Biochemist: The target is a bacterial DUF2716 domain-containing protein: MEIYNINLNIHYSAPQEIWDKLERLYREMPNWNHFVNGCPQWYGSDGKLIEVSIESSGLQFYAELPSEEWNEWITLFKKSATKLLGYEVGEPEDGFEFHYYN

The starting antibody Fv, with its heavy (HC) and light (LC) chains each numbered sequentially, is: VH: EVQLVQSGAEVKKPGASVKVSCKASGYTFRSYLIHWVRQAPGQGLEWIGGIRPRNGKTKYRQKFQGRVTMTADTSTSTVYMELSSLRSEDTAVYYCARLDYYSDSSGGREPEVVWGQGTLVTVSS VL: DVQVTQSPSSLSASVGDRVTITCRSSQSLRYGSSKDPLSWYLHKPGKAPQLLIYEASKRFSGVPDRFSGSGSGTDFTLTISSLQPEDFATYYCMQGFQNLITFGQGTKVEIK

Predicted starting complex, target first:
Amino acid sequence: MEIYNINLNIHYSAPQEIWDKLERLYREMPNWNHFVNGCPQWYGSDGKLIEVSIESSGLQFYAELPSEEWNEWITLFKKSATKLLGYEVGEPEDGFEFHYYN
Amino acid sequence: EVQLVQSGAEVKKPGASVKVSCKASGYTFRSYLIHWVRQAPGQGLEWIGGIRPRNGKTKYRQKFQGRVTMTADTSTSTVYMELSSLRSEDTAVYYCARLDYYSDSSGGREPEVVWGQGTLVTVSS
Amino acid sequence: DVQVTQSPSSLSASVGDRVTITCRSSQSLRYGSSKDPLSWYLHKPGKAPQLLIYEASKRFSGVPDRFSGSGSGTDFTLTISSLQPEDFATYYCMQGFQNLITFGQGTKVEIK
């Protein structure tokens, strides 16, 4: 069981259309649970949790999962989000740039 | 029964610090945010910040950034809010609260809202 | 930071009056396409705030049906259809989104 904390290059300025698309992706990801205070959560039992919040540093993921399970989950999310949003989704620290919206 | 019980009233001088405690019971403490809200005399409710006990992550209203520190002790199910460099305008009743709103595509889950009884902090010379 | 502005700041009304309080958010705060995270609270001196309305329009358990909420996006309204003596208090809208809380500045309802 490990703790993960990463940001993805999805900027808070994104229009509602983008958040609507992401909401559908959230619900399709494995082990969907619910929103708490507008933040999506997955798992929620057996010490496992993934939650997301919108931050100035990007879309922030906090997770408590075994490393292999987390790697599979976040890889699927990045791939699905890339397809959904039409640009490469990844961590800004690894050189992935934000798309800013007007 | 879910309860939040706060420490007693405090009287402080300008420039001092105050630390208010909030002891939780009746639920899984580490799983839910605790928010702090204050009300000065004749003023409205003002959110100060919140803490997630699971990992100690905090968010503060920008106005309080640099003067407020929130901590959690999971062994005692207690959250603390410390406000430093006190001024007379910090005189207020301070509340801790769970303000949890749930939603999913189906809806229907009512909020889980619990307030502490409040702690009066008076700052006077 | 989201800003939430209430109107009016105070009002005087008689028992039986219809009272309307408005709340405007600086930005639309919906998670997903349909859920407005806007609540209304009643607050009396010496007591904790009491939840009246959540998700803009849903009445919390035990709240009298004279209280109703409406609106979406950035503009929200609390209506008290027939004011009762126990209803004079200060009312707050509250927006909770992404673990941030913003209160309106409050509306004090006084009985003439």
């Amino acid at each position: 069981m490990e703790i993960y904390n990463i940001n993805l290059n999805i900027h808070y300025s994104a229009p509602q259309e983008i958040w609507d698309k992401l909401e559908r992706l959230y619900r399709e990801m494995p082990n969907w649970n619910h929103f708490v205070n507008g933040c999506p959560q997955w798992y929620g039992s057996d010490g496992k949790l993934i939650e997301v919040s919108i931050e100035s540093s990007g879309l922030q993921f906090y997770a408590e999962l075994p490393s292999e399970e987390w790697n599979e989950w976040i890889t699927l999310f990045k791939k699905s989000a890339t397809k959904l949003l039409g640009y490469e989704v990844g961590e800004p620290e690894d050189g992935f740039e934000f798309h800013y919206y007007n | 029964e879910v309860q939040l019980v706060q420490s007693g009233a405090e009287v402080k001088k300008p420039g001092a610090s105050v630390k208010v405690s909030c002891k939780a019971s009746g639920y899984t403490f580490r799983s839910y945010l605790i928010h702090w809200v204050r009300q000065a005399p004749g003023q409205g409710l003002e959110w100060i910040g919140g803490i997630r006990p699971r990992n100690g992550k905090t968010k503060y209203r920008q106005k309080f950034q640099g003067r407020v520190t929130m901590t959690a002790d999971t062994s005692t199910s207690t959250v603390y809010m410390e406000l430093s460099s006190l001024r007379s305008e910090d005189t207020a009743v301070y509340y801790c609260a769970r303000l949890d709103y749930y939603s999913d595509s189906s809806g229907g889950r009512e909020p889980e809202v619990v307030w502490g009884q409040g702690t009066l902090v008076t700052v006077s010379s | 930071d989201v800003q939430v502005t209430q109107s009016p700041s105070s009002l005087s009304a008689s028992v039986g009056d219809r009272v309307t309080i408005t709340c405007r958010s600086s930005q639309s705060l919906r998670y997903g396409s349909s859920k407005d995270p806007l609540s209304w609270y009643l607050h009396k001196p010496g007591k904790a705030p009491q939840l009246l309305i959540y998700e803009a329009s849903k009445r919390f358990s035990g709240v009298p049906d004279r209280f109703s909420g409406s609106g979406s996006g950035t503009d929200f309204t609390l209506t008290i259809s027939s004011l009762q003596p126990e209803d004079f208090a200060t009312y707050y809208c509250m927006q909770g989104f992404q673990n941030l809380i913003t209160f309106g500045q409050g509306t004090k309802v006084e009985i003439k």

Structural biologist: The structures and changes in binding here are all predictions, not measurements.

Biochemist: What happens with HC Y101F and LC G32S together?

Structural biologist: The pair is predicted to be very helpful and becomes the parent, the design that subsequent edits build on and are compared with. LC Gly32 only grazes the target, whereas serine hydrogen-bonds to the target's helical Glu23. HC Phe101 keeps the tyrosine's backbone hydrogen bonds to target Asn37. The new bond may contribute, but neither edit can take the credit alone.

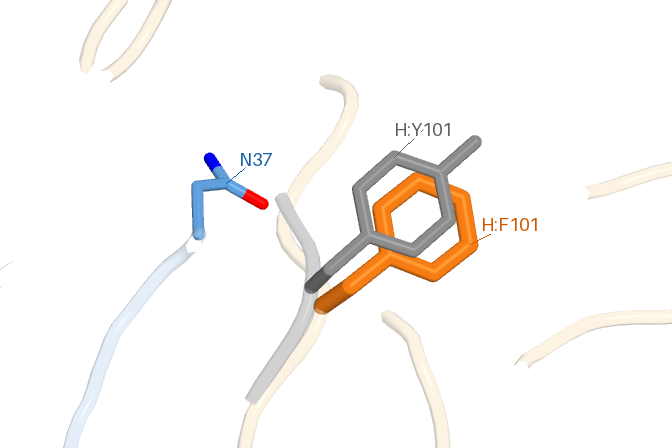
HC Y101F beside target Asn37, with the old side chain gray, the new one orange and the target blue. Only one of the repeated predictions is pictured each time, with dashes for its possible hydrogen bonds; the description keeps to bonds found in a majority of the models.

Biochemist: How about HC R54H with LC Q98H?

Structural biologist: That mutant is predicted to be very harmful. In the parent, HC Arg54 lies against target Leu49 and Tyr62 and forms a salt bridge with Glu64, while LC Gln98 hydrogen-bonds to the target backbone at Asn37, Gly38 and Ile54. With the histidines, the antibody cannot be placed reliably, and either edit could be responsible.

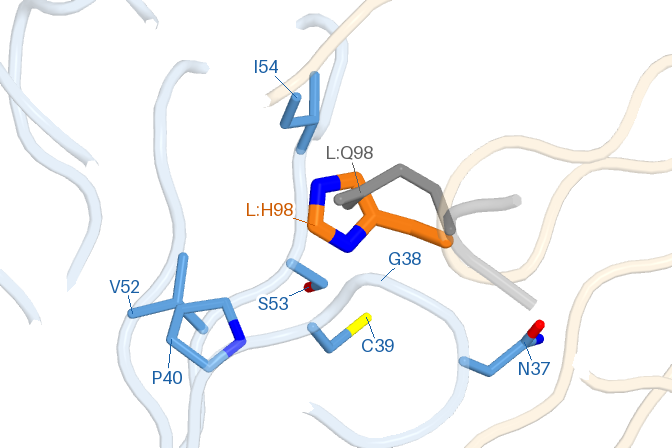
LC Q98H among target residues including Asn37, Gly38 and Ile54.

Biochemist: And LC F97L?

Structural biologist: The prediction is strongly harmful. LC Phe97 rests on target Gly38, and leucine leaves no dependable model of the complex. Glycine exposes its backbone, which a flat ring probably covers better than a branched side chain does.

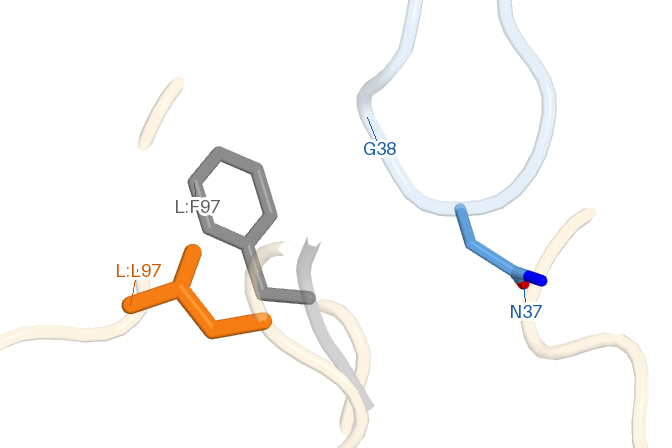
LC F97L overlaid on the parent's pose, near target Asn37 and Gly38.

Biochemist: What does HC F101Y do alongside LC S33P?

Structural biologist: Together they are predicted to be very harmful. HC Tyr101 retains the backbone bonds to target Asn37 and adds some packing. LC Pro33, however, loses the serine's hydrogen bonds to target Glu23, and HC Ser105 loses its bond to target His34. Proline has neither a hydroxyl nor a backbone NH, making it a plausible cause, though it isn't isolated.

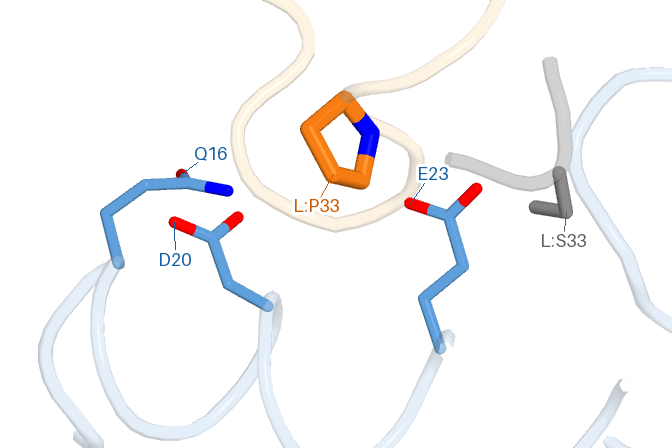
LC S33P near target Gln16, Asp20 and Glu23, with the parent overlaid on the mutant's pose.

Biochemist: What about HC K57N?

Structural biologist: It is predicted to be harmful. HC Lys57 hydrogen-bonds to target Ser53 and Gln60 and pairs with Glu55; asparagine keeps only the Gln60 bond. Lysine's reach and positive charge seem to suit this acidic patch.

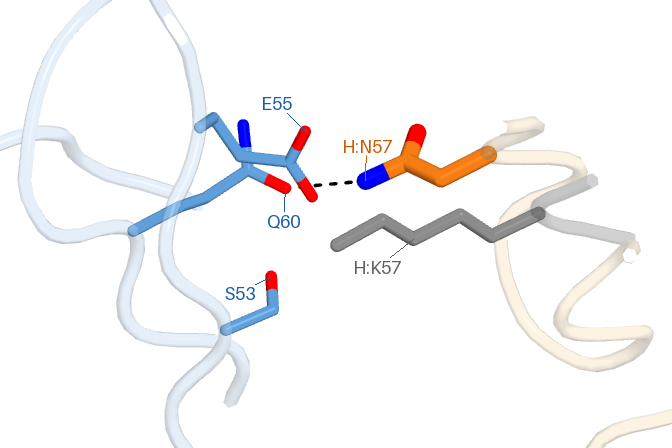
HC K57N with target Ser53, Glu55 and Gln60.

Biochemist: Suppose LC Y31H is combined with LC F97Q.

Structural biologist: The computed effect is very harmful. In the parent, LC Tyr31 just brushes target Gln16 and Glu23, while LC Phe97 covers target Gly38. The mutant has no trustworthy placement. Losing the phenylalanine ring would fit the leucine result, although the histidine may contribute too.

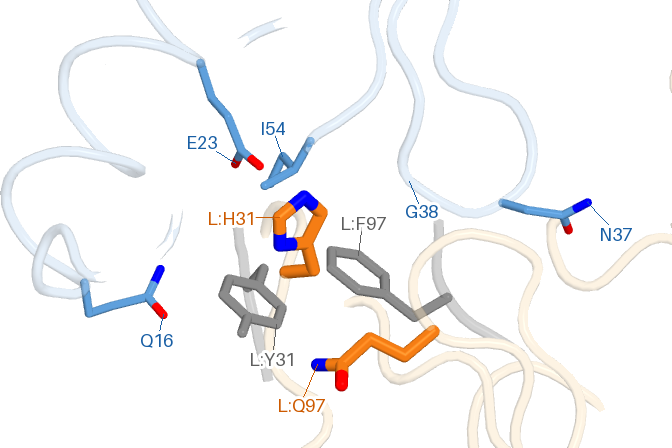
LC Y31H and LC F97Q overlaid on the parent's pose, with target Gln16, Glu23, Asn37, Gly38 and Ile54.

Biochemist: How does HC R109D fare?

Structural biologist: It comes out as very harmful in the prediction. HC Arg109 only skims target His34, and aspartate makes no lasting contact. Despite some new packing elsewhere, HC Lys57 loses its salt bridge to target Glu55, HC Ser105 its bond to target His34, and LC Ser33 its backbone bond to target Glu23. Added negative charge may disturb the third HC loop or be unwelcome near an acidic target.

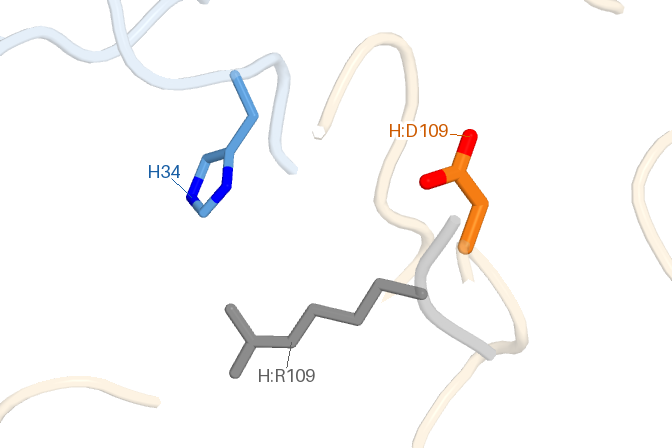
HC R109D near target His34.

Biochemist: And HC S105H, in the same loop?

Structural biologist: That edit is expected to be very harmful. HC Ser105 hydrogen-bonds to target His34, and with histidine the binding arrangement becomes uncertain. A ring may not fit where the small hydroxyl does.

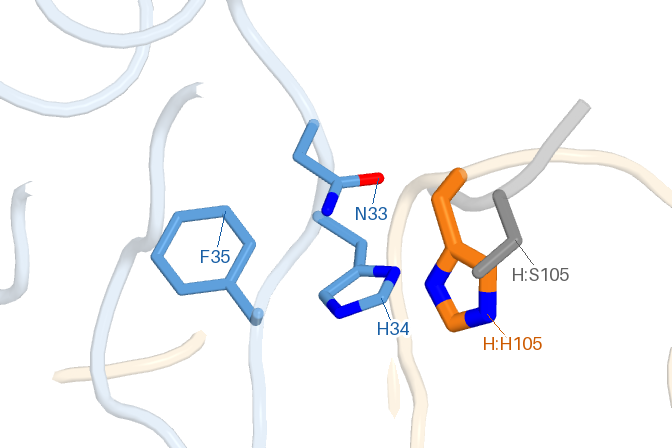
HC S105H beside target Asn33, His34 and Phe35.

Biochemist: What follows from LC N99E?

Structural biologist: A strongly harmful change is predicted. LC Asn99 lightly touches target Val36, Asn37, Cys39 and Glu51, whereas glutamate ends up near target Glu55. The antibody shifts, gaining contacts through its first HC loop but losing others, including the HC Lys59 salt bridge to target Glu55 and the HC Phe101 backbone pairing with target Asn37. Repulsion between the carboxylates is a likely reason.

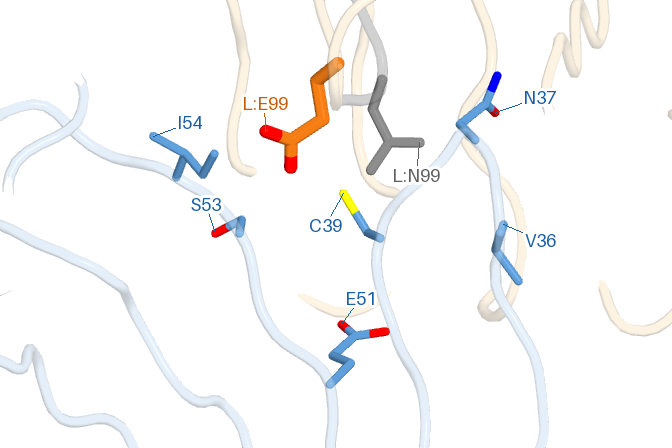
LC N99E among target residues including Val36, Asn37, Cys39 and Glu51.

Biochemist: What about HC D104V?

Structural biologist: It is modelled as very harmful. HC Asp104 sits against target Phe35 and forms a salt bridge with the target's helical Arg27. With valine the antibody binds differently in the model, leaving that residue loosely near target Glu51, Gln60 and Tyr62. The aspartate's charge probably helps set the orientation because it has a positive partner.

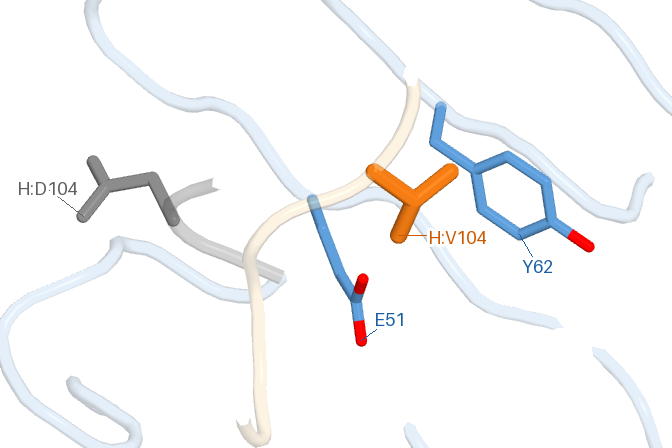
HC D104V near target Glu51 and Tyr62, with the parent overlaid on the mutant's pose.

Biochemist: And HC K59P together with HC L99I?

Structural biologist: The combination is predicted to be very harmful. Proline removes the HC Lys59 salt bridge to target Glu55, and HC Ile99 lacks the leucine's backbone bond to target Asn37. The complex shifts, moving HC Tyr102 from target His34 and Val36 to Asn37 and Gly38. Lost charge or altered backbone shape could explain it, but the edits can't be separated.

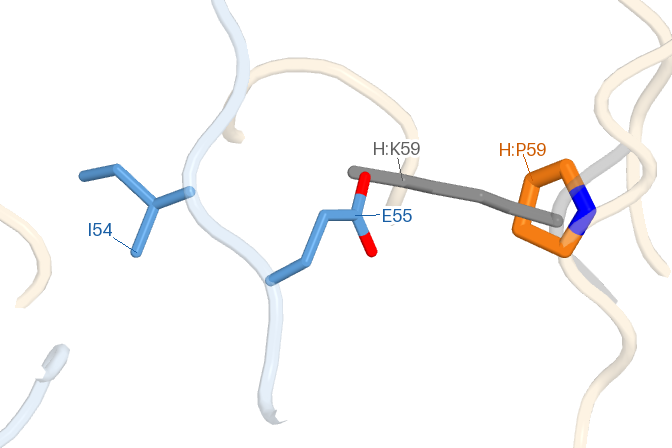
HC K59P beside target Ile54 and Glu55.

Biochemist: What does HC L99Y do by itself?

Structural biologist: Tyrosine there is predicted to be very harmful. Both residues make a backbone hydrogen bond to target Asn37, so the contacts don't explain the difference.

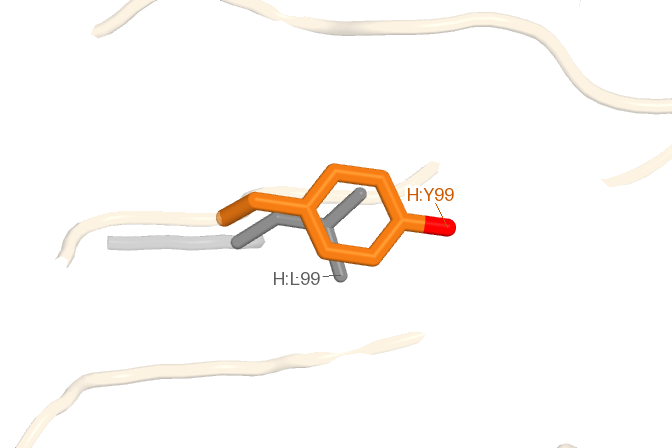
HC L99Y, with no target residue close enough to draw.

Biochemist: How about HC Y102G?

Structural biologist: The expected effect is strongly harmful. HC Tyr102 nestles against target His34 and Val36, and the glycine mutant has no reliable placement. Removing the ring presumably costs that packing and may loosen the loop as well.

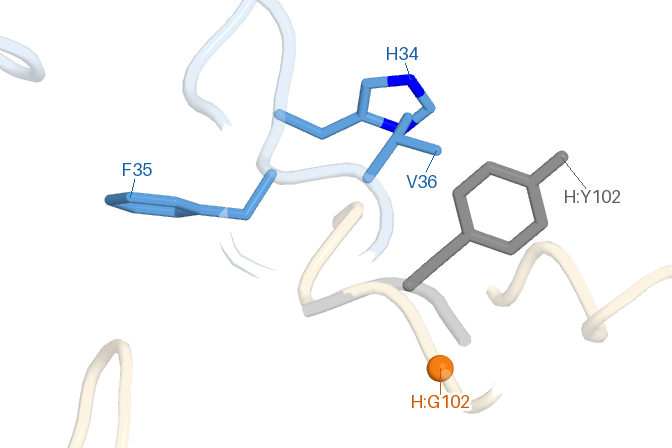
HC Y102G with target His34, Phe35 and Val36.

Biochemist: And LC G96I?

Structural biologist: This edit is predicted to be very helpful, and the mutant becomes the parent. LC Gly96 has no consistent target contact, but isoleucine packs against target Asn37, as LC Asn99 now does too. The larger side chain may fill spare room and steady the third LC loop around that asparagine.

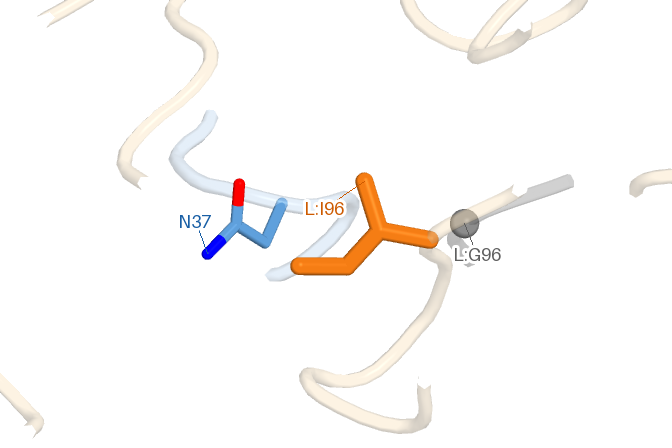
LC G96I beside target Asn37.

Biochemist: What happens with HC S103Y?

Structural biologist: It is computed to be very harmful. HC Ser103 pairs backbone to backbone with target Phe35, and tyrosine leaves the complex poorly defined. Although that bond needs no side chain, such a close approach may leave little space for a large one.

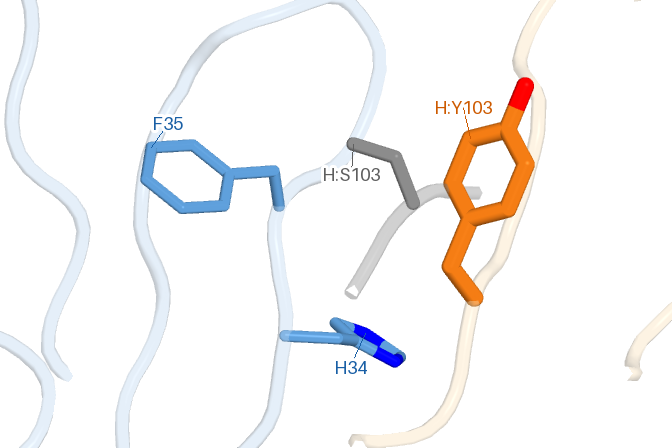
HC S103Y overlaid on the parent's pose, near target His34 and Phe35.

Biochemist: How does HC R52Q compare?

Structural biologist: It is predicted to be helpful and is carried into the parent. HC Arg52 forms a salt bridge with target Glu51, which glutamine hardly contacts. HC Arg54 takes over that partner, giving up its bridge to target Glu64. Perhaps two neighbouring arginines are more than this spot needs, and removing one lets the other settle better.

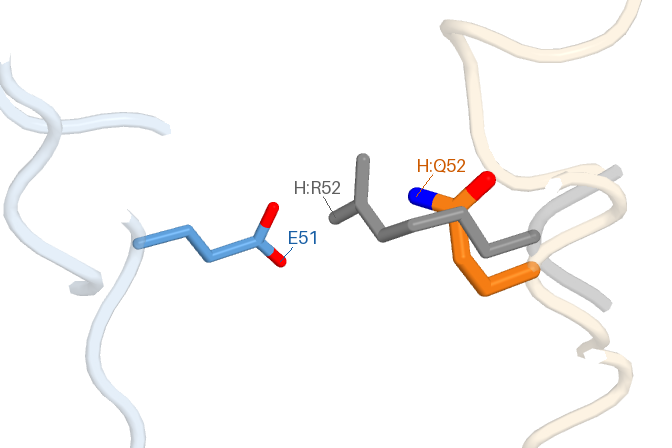
HC R52Q beside target Glu51.

Biochemist: What about LC Y31W with LC S32R?

Structural biologist: The pair is predicted to be harmless, with no clear gain, so the parent stays. LC Tyr31 only grazes target Glu23, while tryptophan lies against target Gly38. Meanwhile, LC Arg32 loses the serine's backbone bond to target Glu23, and HC Asp100 stops packing against target Val36. The gains and losses may cancel.

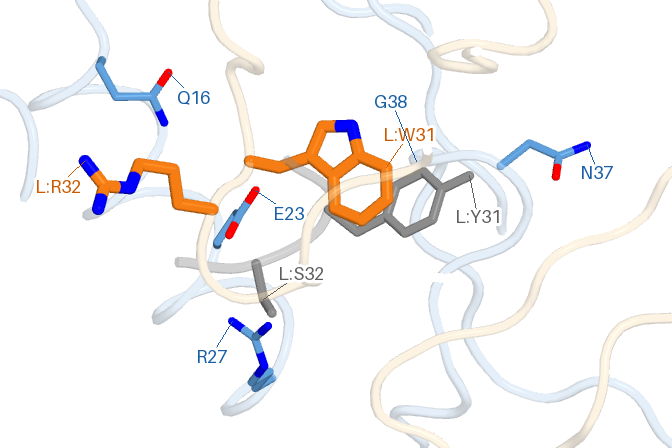
LC Y31W and LC S32R with target Gln16, Glu23, Arg27, Asn37 and Gly38.

Biochemist: And HC R109S?

Structural biologist: The prediction is harmless but no better, so the edit isn't kept. The arginine's faint contact with target His34 disappears, and HC Ser105 gains a hydrogen bond to target Arg27. Arginine thus seems dispensable, suggesting that the trouble with HC R109D comes from introducing aspartate, though the two mutants have different parents.

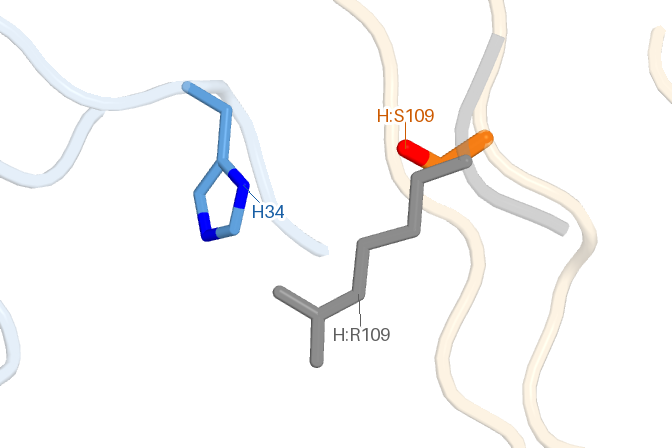
HC R109S near target His34.

Biochemist: Which design ranks best overall?

Structural biologist: The one carrying HC R52Q, HC Y101F, LC G32S and LC G96I. It is predicted to bind far better than the start, and its interface is modelled with confidence: VH: EVQLVQSGAEVKKPGASVKVSCKASGYTFRSYLIHWVRQAPGQGLEWIGGIQPRNGKTKYRQKFQGRVTMTADTSTSTVYMELSSLRSEDTAVYYCARLDFYSDSSGGREPEVVWGQGTLVTVSS VL: DVQVTQSPSSLSASVGDRVTITCRSSQSLRYSSSKDPLSWYLHKPGKAPQLLIYEASKRFSGVPDRFSGSGSGTDFTLTISSLQPEDFATYYCMQIFQNLITFGQGTKVEIK

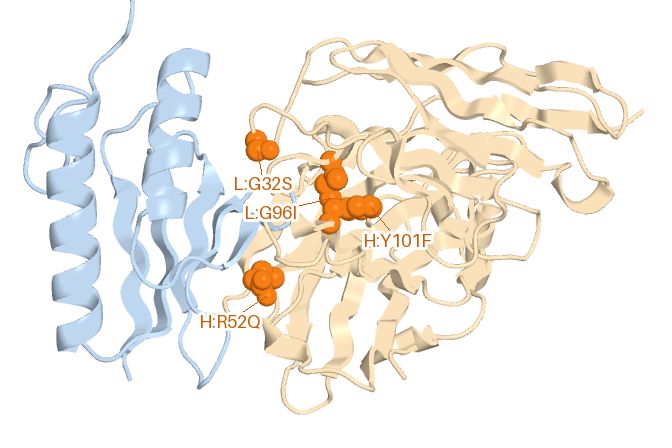
The whole final complex, with the target pale blue, the antibody pale orange and the side chains that differ from the start as orange spheres.

Biochemist: So what does this target want from a binder?

Structural biologist: The predictions favor a close fit around the target stretch from His34 to Gly38. HC Leu99, HC Phe101 and LC Gln98 hold target Asn37 through backbone hydrogen bonds, with hydrophobic LC Ile96 and neutral LC Asn99 packed beside it. Aromatic rings are favored at HC Tyr102, against target His34 and Val36, and at LC Phe97, over target Gly38. Small side chains suit HC Ser103 and HC Ser105.

Around that core, they favor charges with partners: HC Asp104 with target Arg27, HC Lys57 and HC Lys59 with target Glu55, and HC Arg54 with target Glu51, where neutral HC Gln52 is a better neighbour than another arginine. HC Arg30 also pairs with target Glu64, though no mutant tests it, and LC Ser32 supplies a backbone bond to target Glu23.

They argue against removing those two rings, putting bulky residues at the two HC serines, replacing HC Leu99 with tyrosine, neutralizing HC Lys57 or HC Asp104, and adding acids at LC position 99 or HC position 109. Prolines at LC position 33 and HC position 59 also look risky, although each appears only alongside another edit.